Substitutions in an antibody Fv against a dodecin domain-containing protein

The target is a dodecin domain-containing protein from Acidimicrobiia bacterium.

Target sequence: MNAVTKTVRLSGGSERSIEDAISTVLARAATSIEDIASFEIVRVGGEVSPSGVPSSYDVTLDITFNVRENP

Starting Fv, numbered sequentially along each chain: VH: EVQLVESGGGLIQPGGSLRLSCSASEFTVSDHLMTWVRQAPGKGLEWVSIIDQEGDINYADSVKGRFSISRDDSRNTLYLQMNSLRAEDTAVYYCARLYNPYNFSPHSEPKDIWGQGTMVTVSS VL: QSALTQPPSASGSPGQSVTISCTGTRSDSRAYNFISWYQQHPGKAPKLIISENDKRPSGVPARFSGSKSGNRASLTVSGLQTEDEADYYCSSYLLLENRLVFGTGTKVTVL

Predicted structure:
Amino acid sequence: MNAVTKTVRLSGGSERSIEDAISTVLARAATSIEDIASFEIVRVGGEVSPSGVPSSYDVTLDITFNVRENP
Amino acid sequence: EVQLVESGGGLIQPGGSLRLSCSASEFTVSDHLMTWVRQAPGKGLEWVSIIDQEGDINYADSVKGRFSISRDDSRNTLYLQMNSLRAEDTAVYYCARLYNPYNFSPHSEPKDIWGQGTMVTVSS
Amino acid sequence: QSALTQPPSASGSPGQSVTISCTGTRSDSRAYNFISWYQQHPGKAPKLIISENDKRPSGVPARFSGSKSGNRASLTVSGLQTEDEADYYCSSYLLLENRLVFGTGTKVTVL
């Protein structure tokens, strides 16, 4: 694949899991970005509840998408 | 308290220059989507310039080449350098921290911070 | 020349509902994906009252609601009150262009 690409850095979170946080960021990005090709995790973090378990997860992704020339 | 305070407005002749400052309290400007928005007397809101969390900058066409946005992380201050001022630049200038729907967390809620505005009058 | 068009005015009596439209001039609905609504009283800074099309920030009365379909967003003020008399602007942050757009503005008058 030799298409022109662009990358944006977006972030988001989930109370459920890291995978859900990633899926949510990508889904939100897809509402504004056409032709998303890949992502890369820049950062993963989260909050810990008073009982010592994760209560939320946050991710920062570099999202790469193809840019096409219109006819 | 979490706030933004603009300063540096005033009366200036056409062709002159002004530098607006926007000091932030209790948050770091470089972590947020920051913007300048102006409003001419009796008119609507007009976007002027923006700097995002990655430091990427953009300007409205009406000010491109004349205005420059910058921030000083050590002073936690956003700036707008305005050169070659024209009568149509007369407005109240607001500094704002915008909620960014593309950078969210499950615990955060949409919240903007706006300054009080500073008046710029360009008149001979 | 604004990419988001609103009616210049709207009015209602106390207790009635007022709906303000916000229509994007670009045909690509992805350009205006998330619409915010601002309330501005005279001499004051704008106040965010709706974000992400239909989300109401804490402290904003429940009588304010938003919706969006395609390039058309709507703000509804139900149970209109005197303090709702203000200017209202829709807005969108265009991610790929890194720029902000405001609607043309609507003056709401409470009769």

All structures and effects on binding described here are computed predictions, untested by experiment.

1. Could VL R30Y weaken the interaction with the target? Unlikely; predicted binding stays similar. VL Arg30 hydrogen-bonds to the backbone of target Ala30 and rests against Thr31 and Ser32 at the end of the target's helix. Tyrosine gives up the bond but keeps the packing and extends it to target Glu34, which may be an even trade. The starting design remains the best design so far.

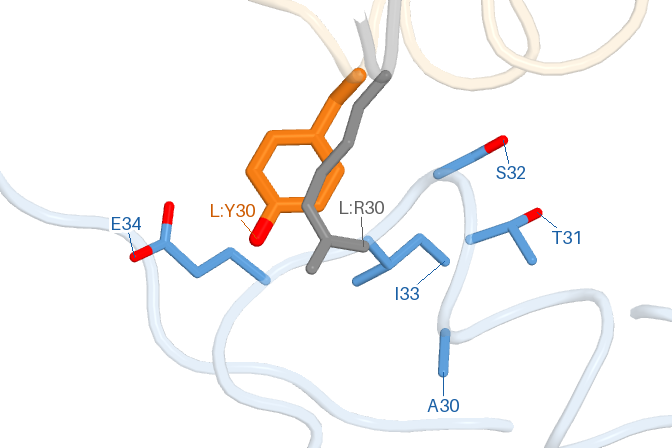
VL R30Y beside target Ala30 through Glu34, with the old side chain gray, the new one orange and target residues blue. These views use one predicted model apiece and draw its polar contacts as dashes; the description keeps to bonds found in a majority of the models.

2. In what direction, if any, would VH N103V move binding? Downward, by prediction, so Asn103 stays. This CDR-H3 asparagine hydrogen-bonds to Ser11 on a target strand. Valine's side chain cannot form such a bond, a plausible cause, although the variant cannot be placed on the target reliably enough to tell.

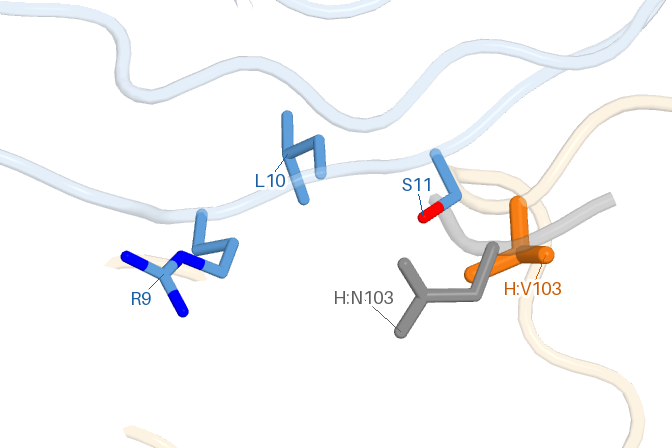
VH N103V beside target Arg9, Leu10 and Ser11.

3. Would you keep the VL E52D variant or drop it? Keep it; predicted binding improves. Both acids at this CDR-L2 position form a salt bridge with Arg28 on the target's helix. With aspartate, that arginine also gains a hydrogen bond from VH Tyr99 and packing from VH Tyr102. The shorter acid may let it settle closer to CDR-H3 in this setting. This becomes the best design so far.

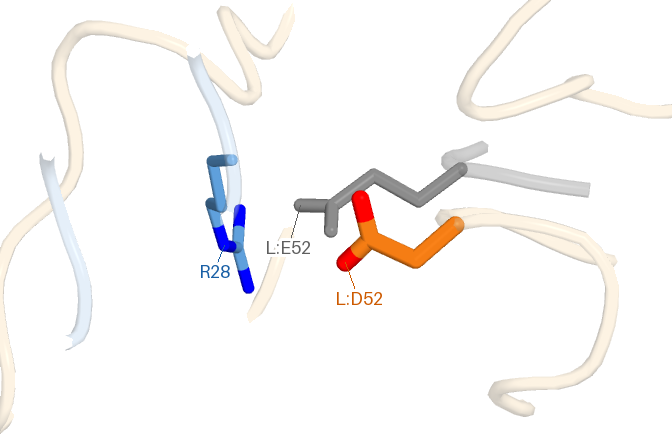
VL E52D beside target Arg28.

4. What is VH P101Y likely to do to binding? It is expected to enhance it. VH Pro101 hydrogen-bonds to target Arg28 through its backbone; tyrosine preserves that bond and also lies against the arginine. Aromatic rings pair well with arginine's flat, charged end, which may outweigh the loss of hydrogen bonds from VH Tyr99 to target Arg28 and from VH Tyr102 to target Ser11. The substitution is carried forward.

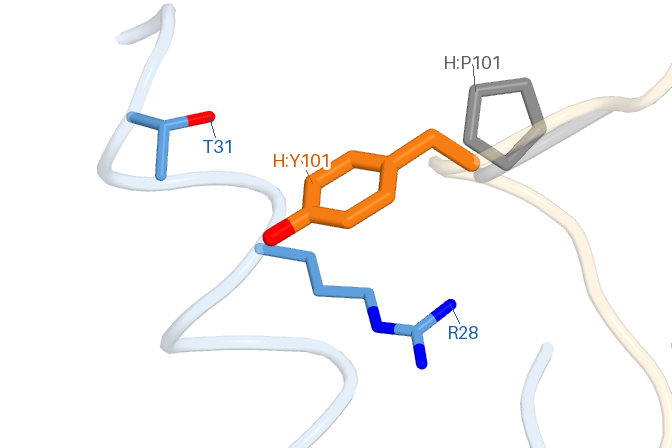
VH P101Y beside target Arg28 and Thr31.

5. Does VL L95V raise binding? It doesn't; it is predicted to lower it. In CDR-L3, Leu95 nestles against the hydrophobic target residues Leu10 and Ile33. Valine, one carbon shorter, only grazes target Leu10 and Ser32. Reach seems to matter here, since new polar contacts elsewhere, including a salt bridge from VH Glu54 to target Arg43, do not make up the difference. Leucine stays.

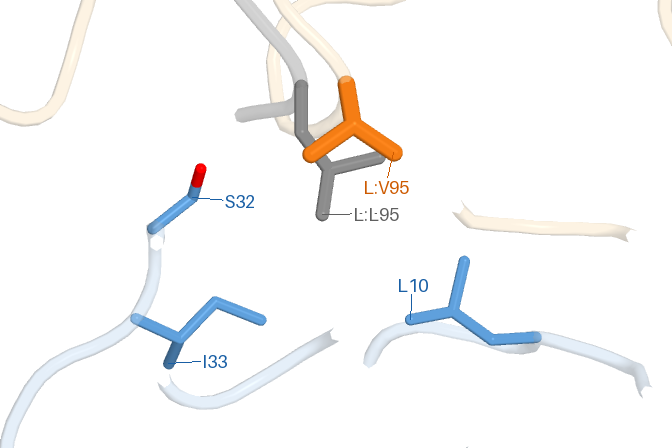
VL L95V beside target Leu10, Ser32 and Ile33.

6. Is the variant with VH Y102G and S105I plus VL R30Y and F34W going to bind worse? Yes, far worse by prediction, and it is dropped. In the best design so far, VH Tyr102 lies along target Arg28, Ala29 and Ser32, while VH Ser105 only brushes target Gly13. VL Arg30 now has a salt bridge to target Glu34, and VL Phe34 touches target Thr31. Glycine removes a ring from the helix face and may loosen CDR-H3, but the variant has no dependable modeled position, and no single substitution can be blamed.

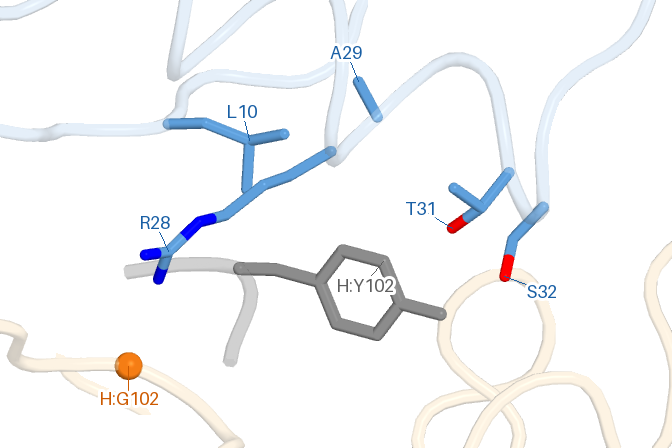
VH Y102G, with the variant laid onto the earlier design's pose, near target Leu10, Arg28, Ala29 and Ser32.

7. Could VH Y101H and F104Y with VL N33H and L96D weaken the interaction? Yes, they are predicted to weaken it greatly, and none is kept. VH His101 retains the backbone bond to target Arg28 but loses the packing. VH Tyr104 still bonds to the target strand, yet lacks phenylalanine's packing against target Gly12, Gly13 and Val25. VL His33 touches target Thr31 instead of bonding to its backbone, and VL Asp96 loses target Ile33 while gaining a backbone bond to target Lys6. Added polarity at largely nonpolar contacts may be the shared cost.

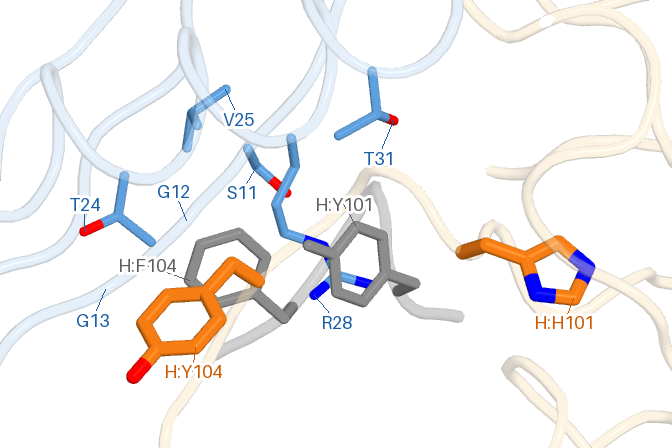
VH F104Y and Y101H near target Ser11 through Gly13, Thr24, Val25 and Arg28.

8. Which way, if any, would VH Y101I, P106K and H107F with VL L96F move binding? Sharply downward in the prediction, so the variant is discarded. Beforehand, VH Tyr101 meets target Arg28, VH Pro106 sits on target Gly13, Ser14 and Ser56, VH His107 hydrogen-bonds to target Glu15 and Glu47, and VL Leu96 covers target Ile33 and Phe65. Losing proline's rigidity and histidine's polar ring could both hurt, but the modeled complex is too uncertain to show new contacts.

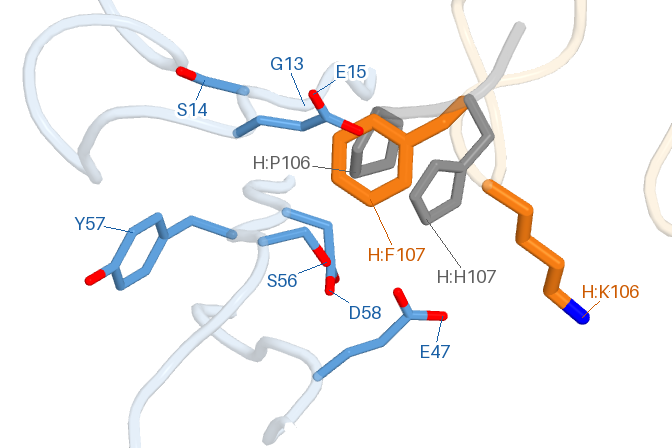
VH P106K and H107F, with the variant laid onto the earlier design's pose, near target Gly13 through Glu15, Glu47 and Ser56.

9. Would you keep or drop the variant combining VH D56N with VL R30K, F34M and D52E? Keep it; computed binding improves, making it the best design so far. VL Lys30 holds the bond to the target's Ala30 backbone and adds packing on target Thr31 and Ser32, though the salt bridge to target Glu34 goes. VL Met34 touches target Thr31 as phenylalanine does. Neither VH position 56 nor VL position 52 has a lasting target contact before or after, so the earlier salt bridge from VL Asp52 is already absent. Elsewhere, VH Phe104 gains a backbone bond to target Gly12. The gain cannot be assigned to any one of the four.

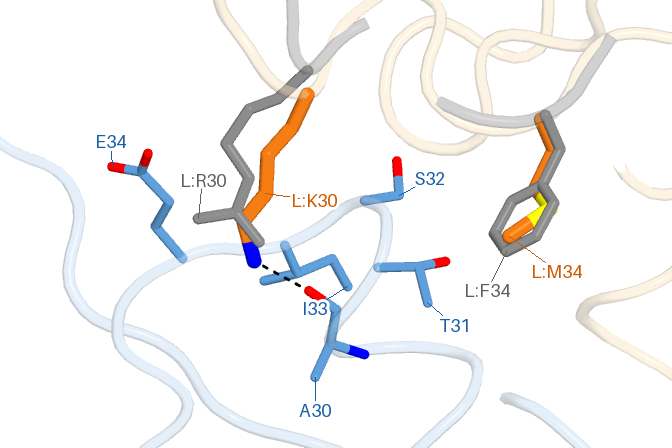
VL R30K and F34M beside target Ala30 through Glu34.

10. What is VL S29G likely to do to binding? Next to nothing is predicted, and serine stays. In CDR-L1, Ser29 only skims target Glu34, and glycine makes no consistent contact. Neighboring VL Lys30 exchanges its bond to target Ala30 and some packing for a salt bridge to target Glu34, apparently at little net cost.

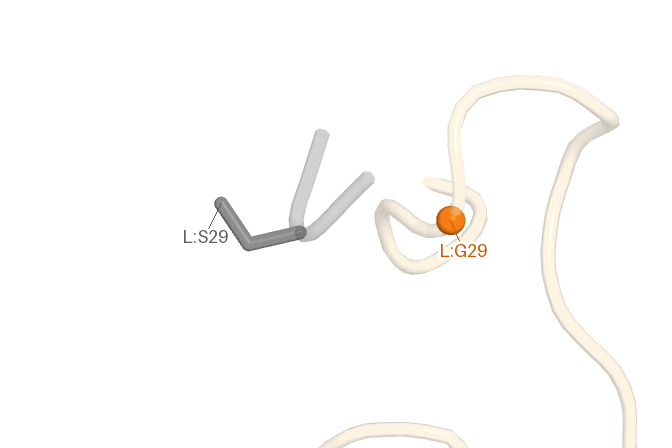
VL S29G, with the old binder laid onto the new pose and no target residue close enough to be drawn.

11. Does VL K30S raise binding? It doesn't; predicted binding is flat, and lysine is retained. Serine loses the bond to target Ala30 and the packing on target Thr31 and Ser32, leaving only a faint touch on target Glu34. The contacts do not explain why this costs so little, but the result suggests that VL position 30 contributes less than it appears to.

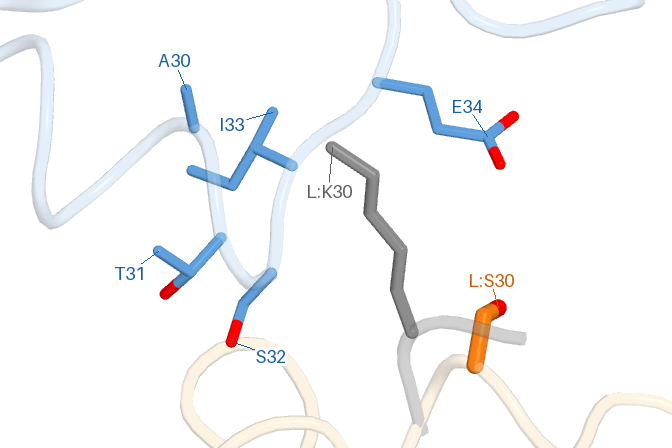
VL K30S beside target Ala30 through Glu34.

12. Is the variant with VH Y101D, Y102M and S105T plus VL N33S going to bind worse? Yes, it is expected to bind far worse and is set aside. VH Asp101 keeps only the backbone bond to target Arg28, forming no salt bridge despite its charge. VH Met102 still meets that arginine but trades target Ser32 for Leu10. VH Thr105 remains marginal, and VL Ser33 adds a hydrogen bond to target Ser32. Removing two adjacent rings may unsettle CDR-H3, as VH Phe104 also loses its packing on target Gly13 and Val25.

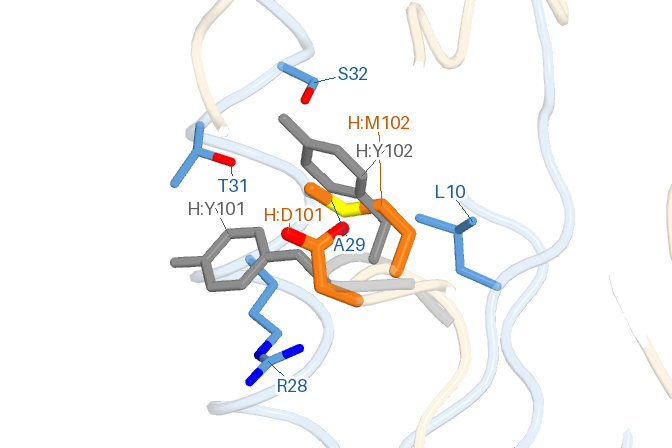
VH Y102M and Y101D near target Leu10, Arg28, Ala29, Thr31 and Ser32.

13. Could VH Y101F and N103T with VL L95P and L96K weaken the interaction? Unlikely; modeled binding stays similar, and the best design so far stands. VH Phe101 preserves both contacts with target Arg28. VH Thr103, shaped like valine but bearing a hydroxyl, bonds to the target's Ser11 backbone as asparagine does. VL Pro95 loses target Leu10 and VL Lys96 loses target Ile33. New salt bridges from VH Glu54 to target Arg9 and Arg43, and VH Tyr102 reaching target Leu10, may compensate.

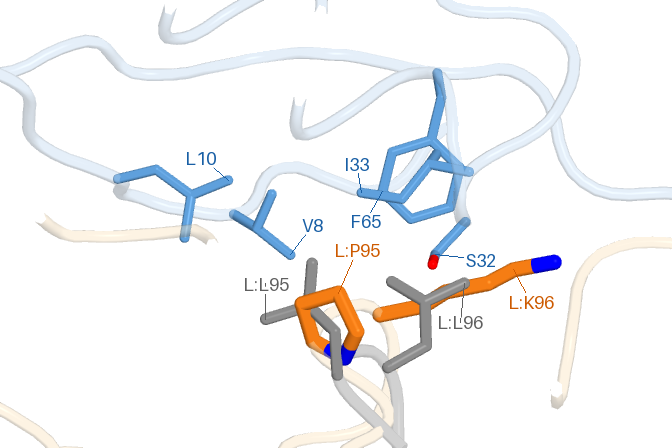
VL L95P and L96K near target Val8, Leu10, Ser32, Ile33 and Phe65.

14. In what direction, if any, would VH F104S move binding? Steeply downward, by prediction, so phenylalanine stays. VH Phe104 spans the target's strand at Gly12 and Gly13 and its helix at Thr24, Val25 and Arg28, while pairing backbone to backbone with target Ser11 and Gly12. Serine replaces all this with a hydrogen bond to target Arg28. The ring probably both fills the space between strand and helix and holds the loop in place for backbone pairing.

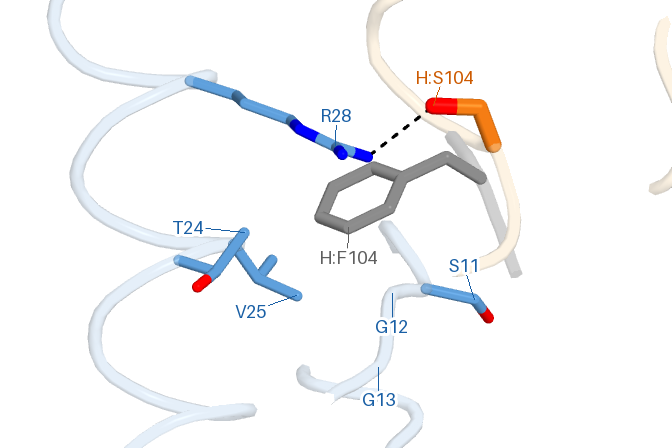
VH F104S near target Ser11 through Gly13, Thr24, Val25 and Arg28.

15. What is VH Y101F alone likely to do to binding? Little or nothing is expected, and tyrosine is retained. Phenylalanine makes the same backbone bond and packing contact with target Arg28. The advantage over the original proline therefore seems to come from the ring, with the hydroxyl dispensable.

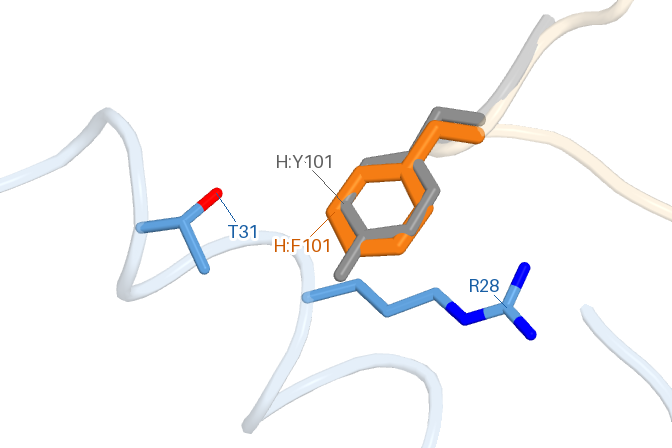
VH Y101F beside target Arg28 and Thr31.

16. Does VL S29R raise binding? It doesn't; computed binding is about level, so the substitution is not adopted. Serine scarcely reaches target Glu34, and arginine finds no stable partner on the target. An opposite charge nearby does not guarantee a salt bridge.

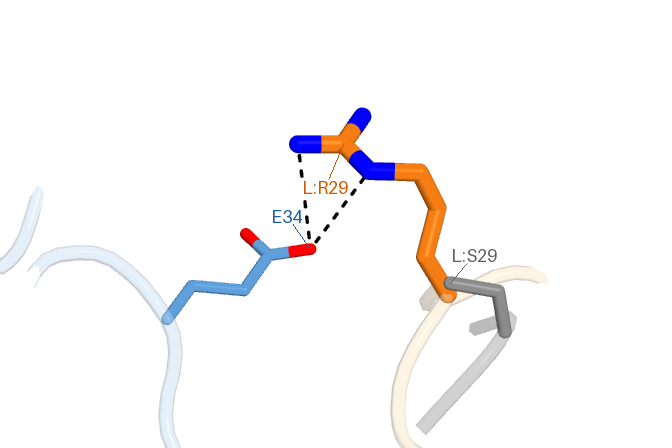
VL S29R near target Glu34.

The best design overall is variant 9: VH: EVQLVESGGGLIQPGGSLRLSCSASEFTVSDHLMTWVRQAPGKGLEWVSIIDQEGNINYADSVKGRFSISRDDSRNTLYLQMNSLRAEDTAVYYCARLYNYYNFSPHSEPKDIWGQGTMVTVSS VL: QSALTQPPSASGSPGQSVTISCTGTRSDSKAYNMISWYQQHPGKAPKLIISENDKRPSGVPARFSGSKSGNRASLTVSGLQTEDEADYYCSSYLLLENRLVFGTGTKVTVL

It differs from the start by VH D56N and P101Y and VL R30K and F34M, with VL position 52 back at glutamate. It is predicted to bind far better than the starting Fv, and its interface is modeled with confidence.

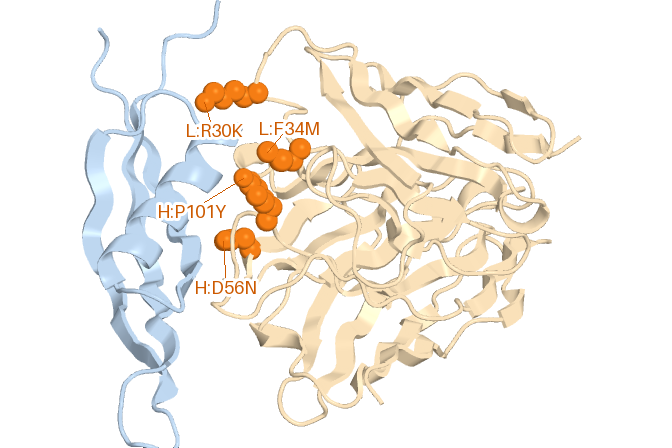
The whole final complex, with the target pale blue, the binder pale orange and side chains that differ from the start as orange spheres.

The predictions favor a binder whose CDR-H3 engages the target's strand and helix together. The clearest preferences are phenylalanine at VH 104, between the two, and an aromatic ring at VH 101 against target Arg28. VH 103 appears to want a small polar side chain that can bond to target Ser11. VH Tyr102, Pro106 and His107 extend the interface and seem worth keeping, although they are only ever changed alongside other residues.

On VL, the predictions favor leucine over valine at position 95, facing target Leu10 and Ile33, while Leu96 adds nonpolar contact with target Ile33 and Phe65. VL positions 29 and 30 tolerate quite different side chains. The changes to avoid are a small polar residue at VH 104, valine at VH 103 or VL 95, and combinations that strip the ring packing from VH 101 or 102.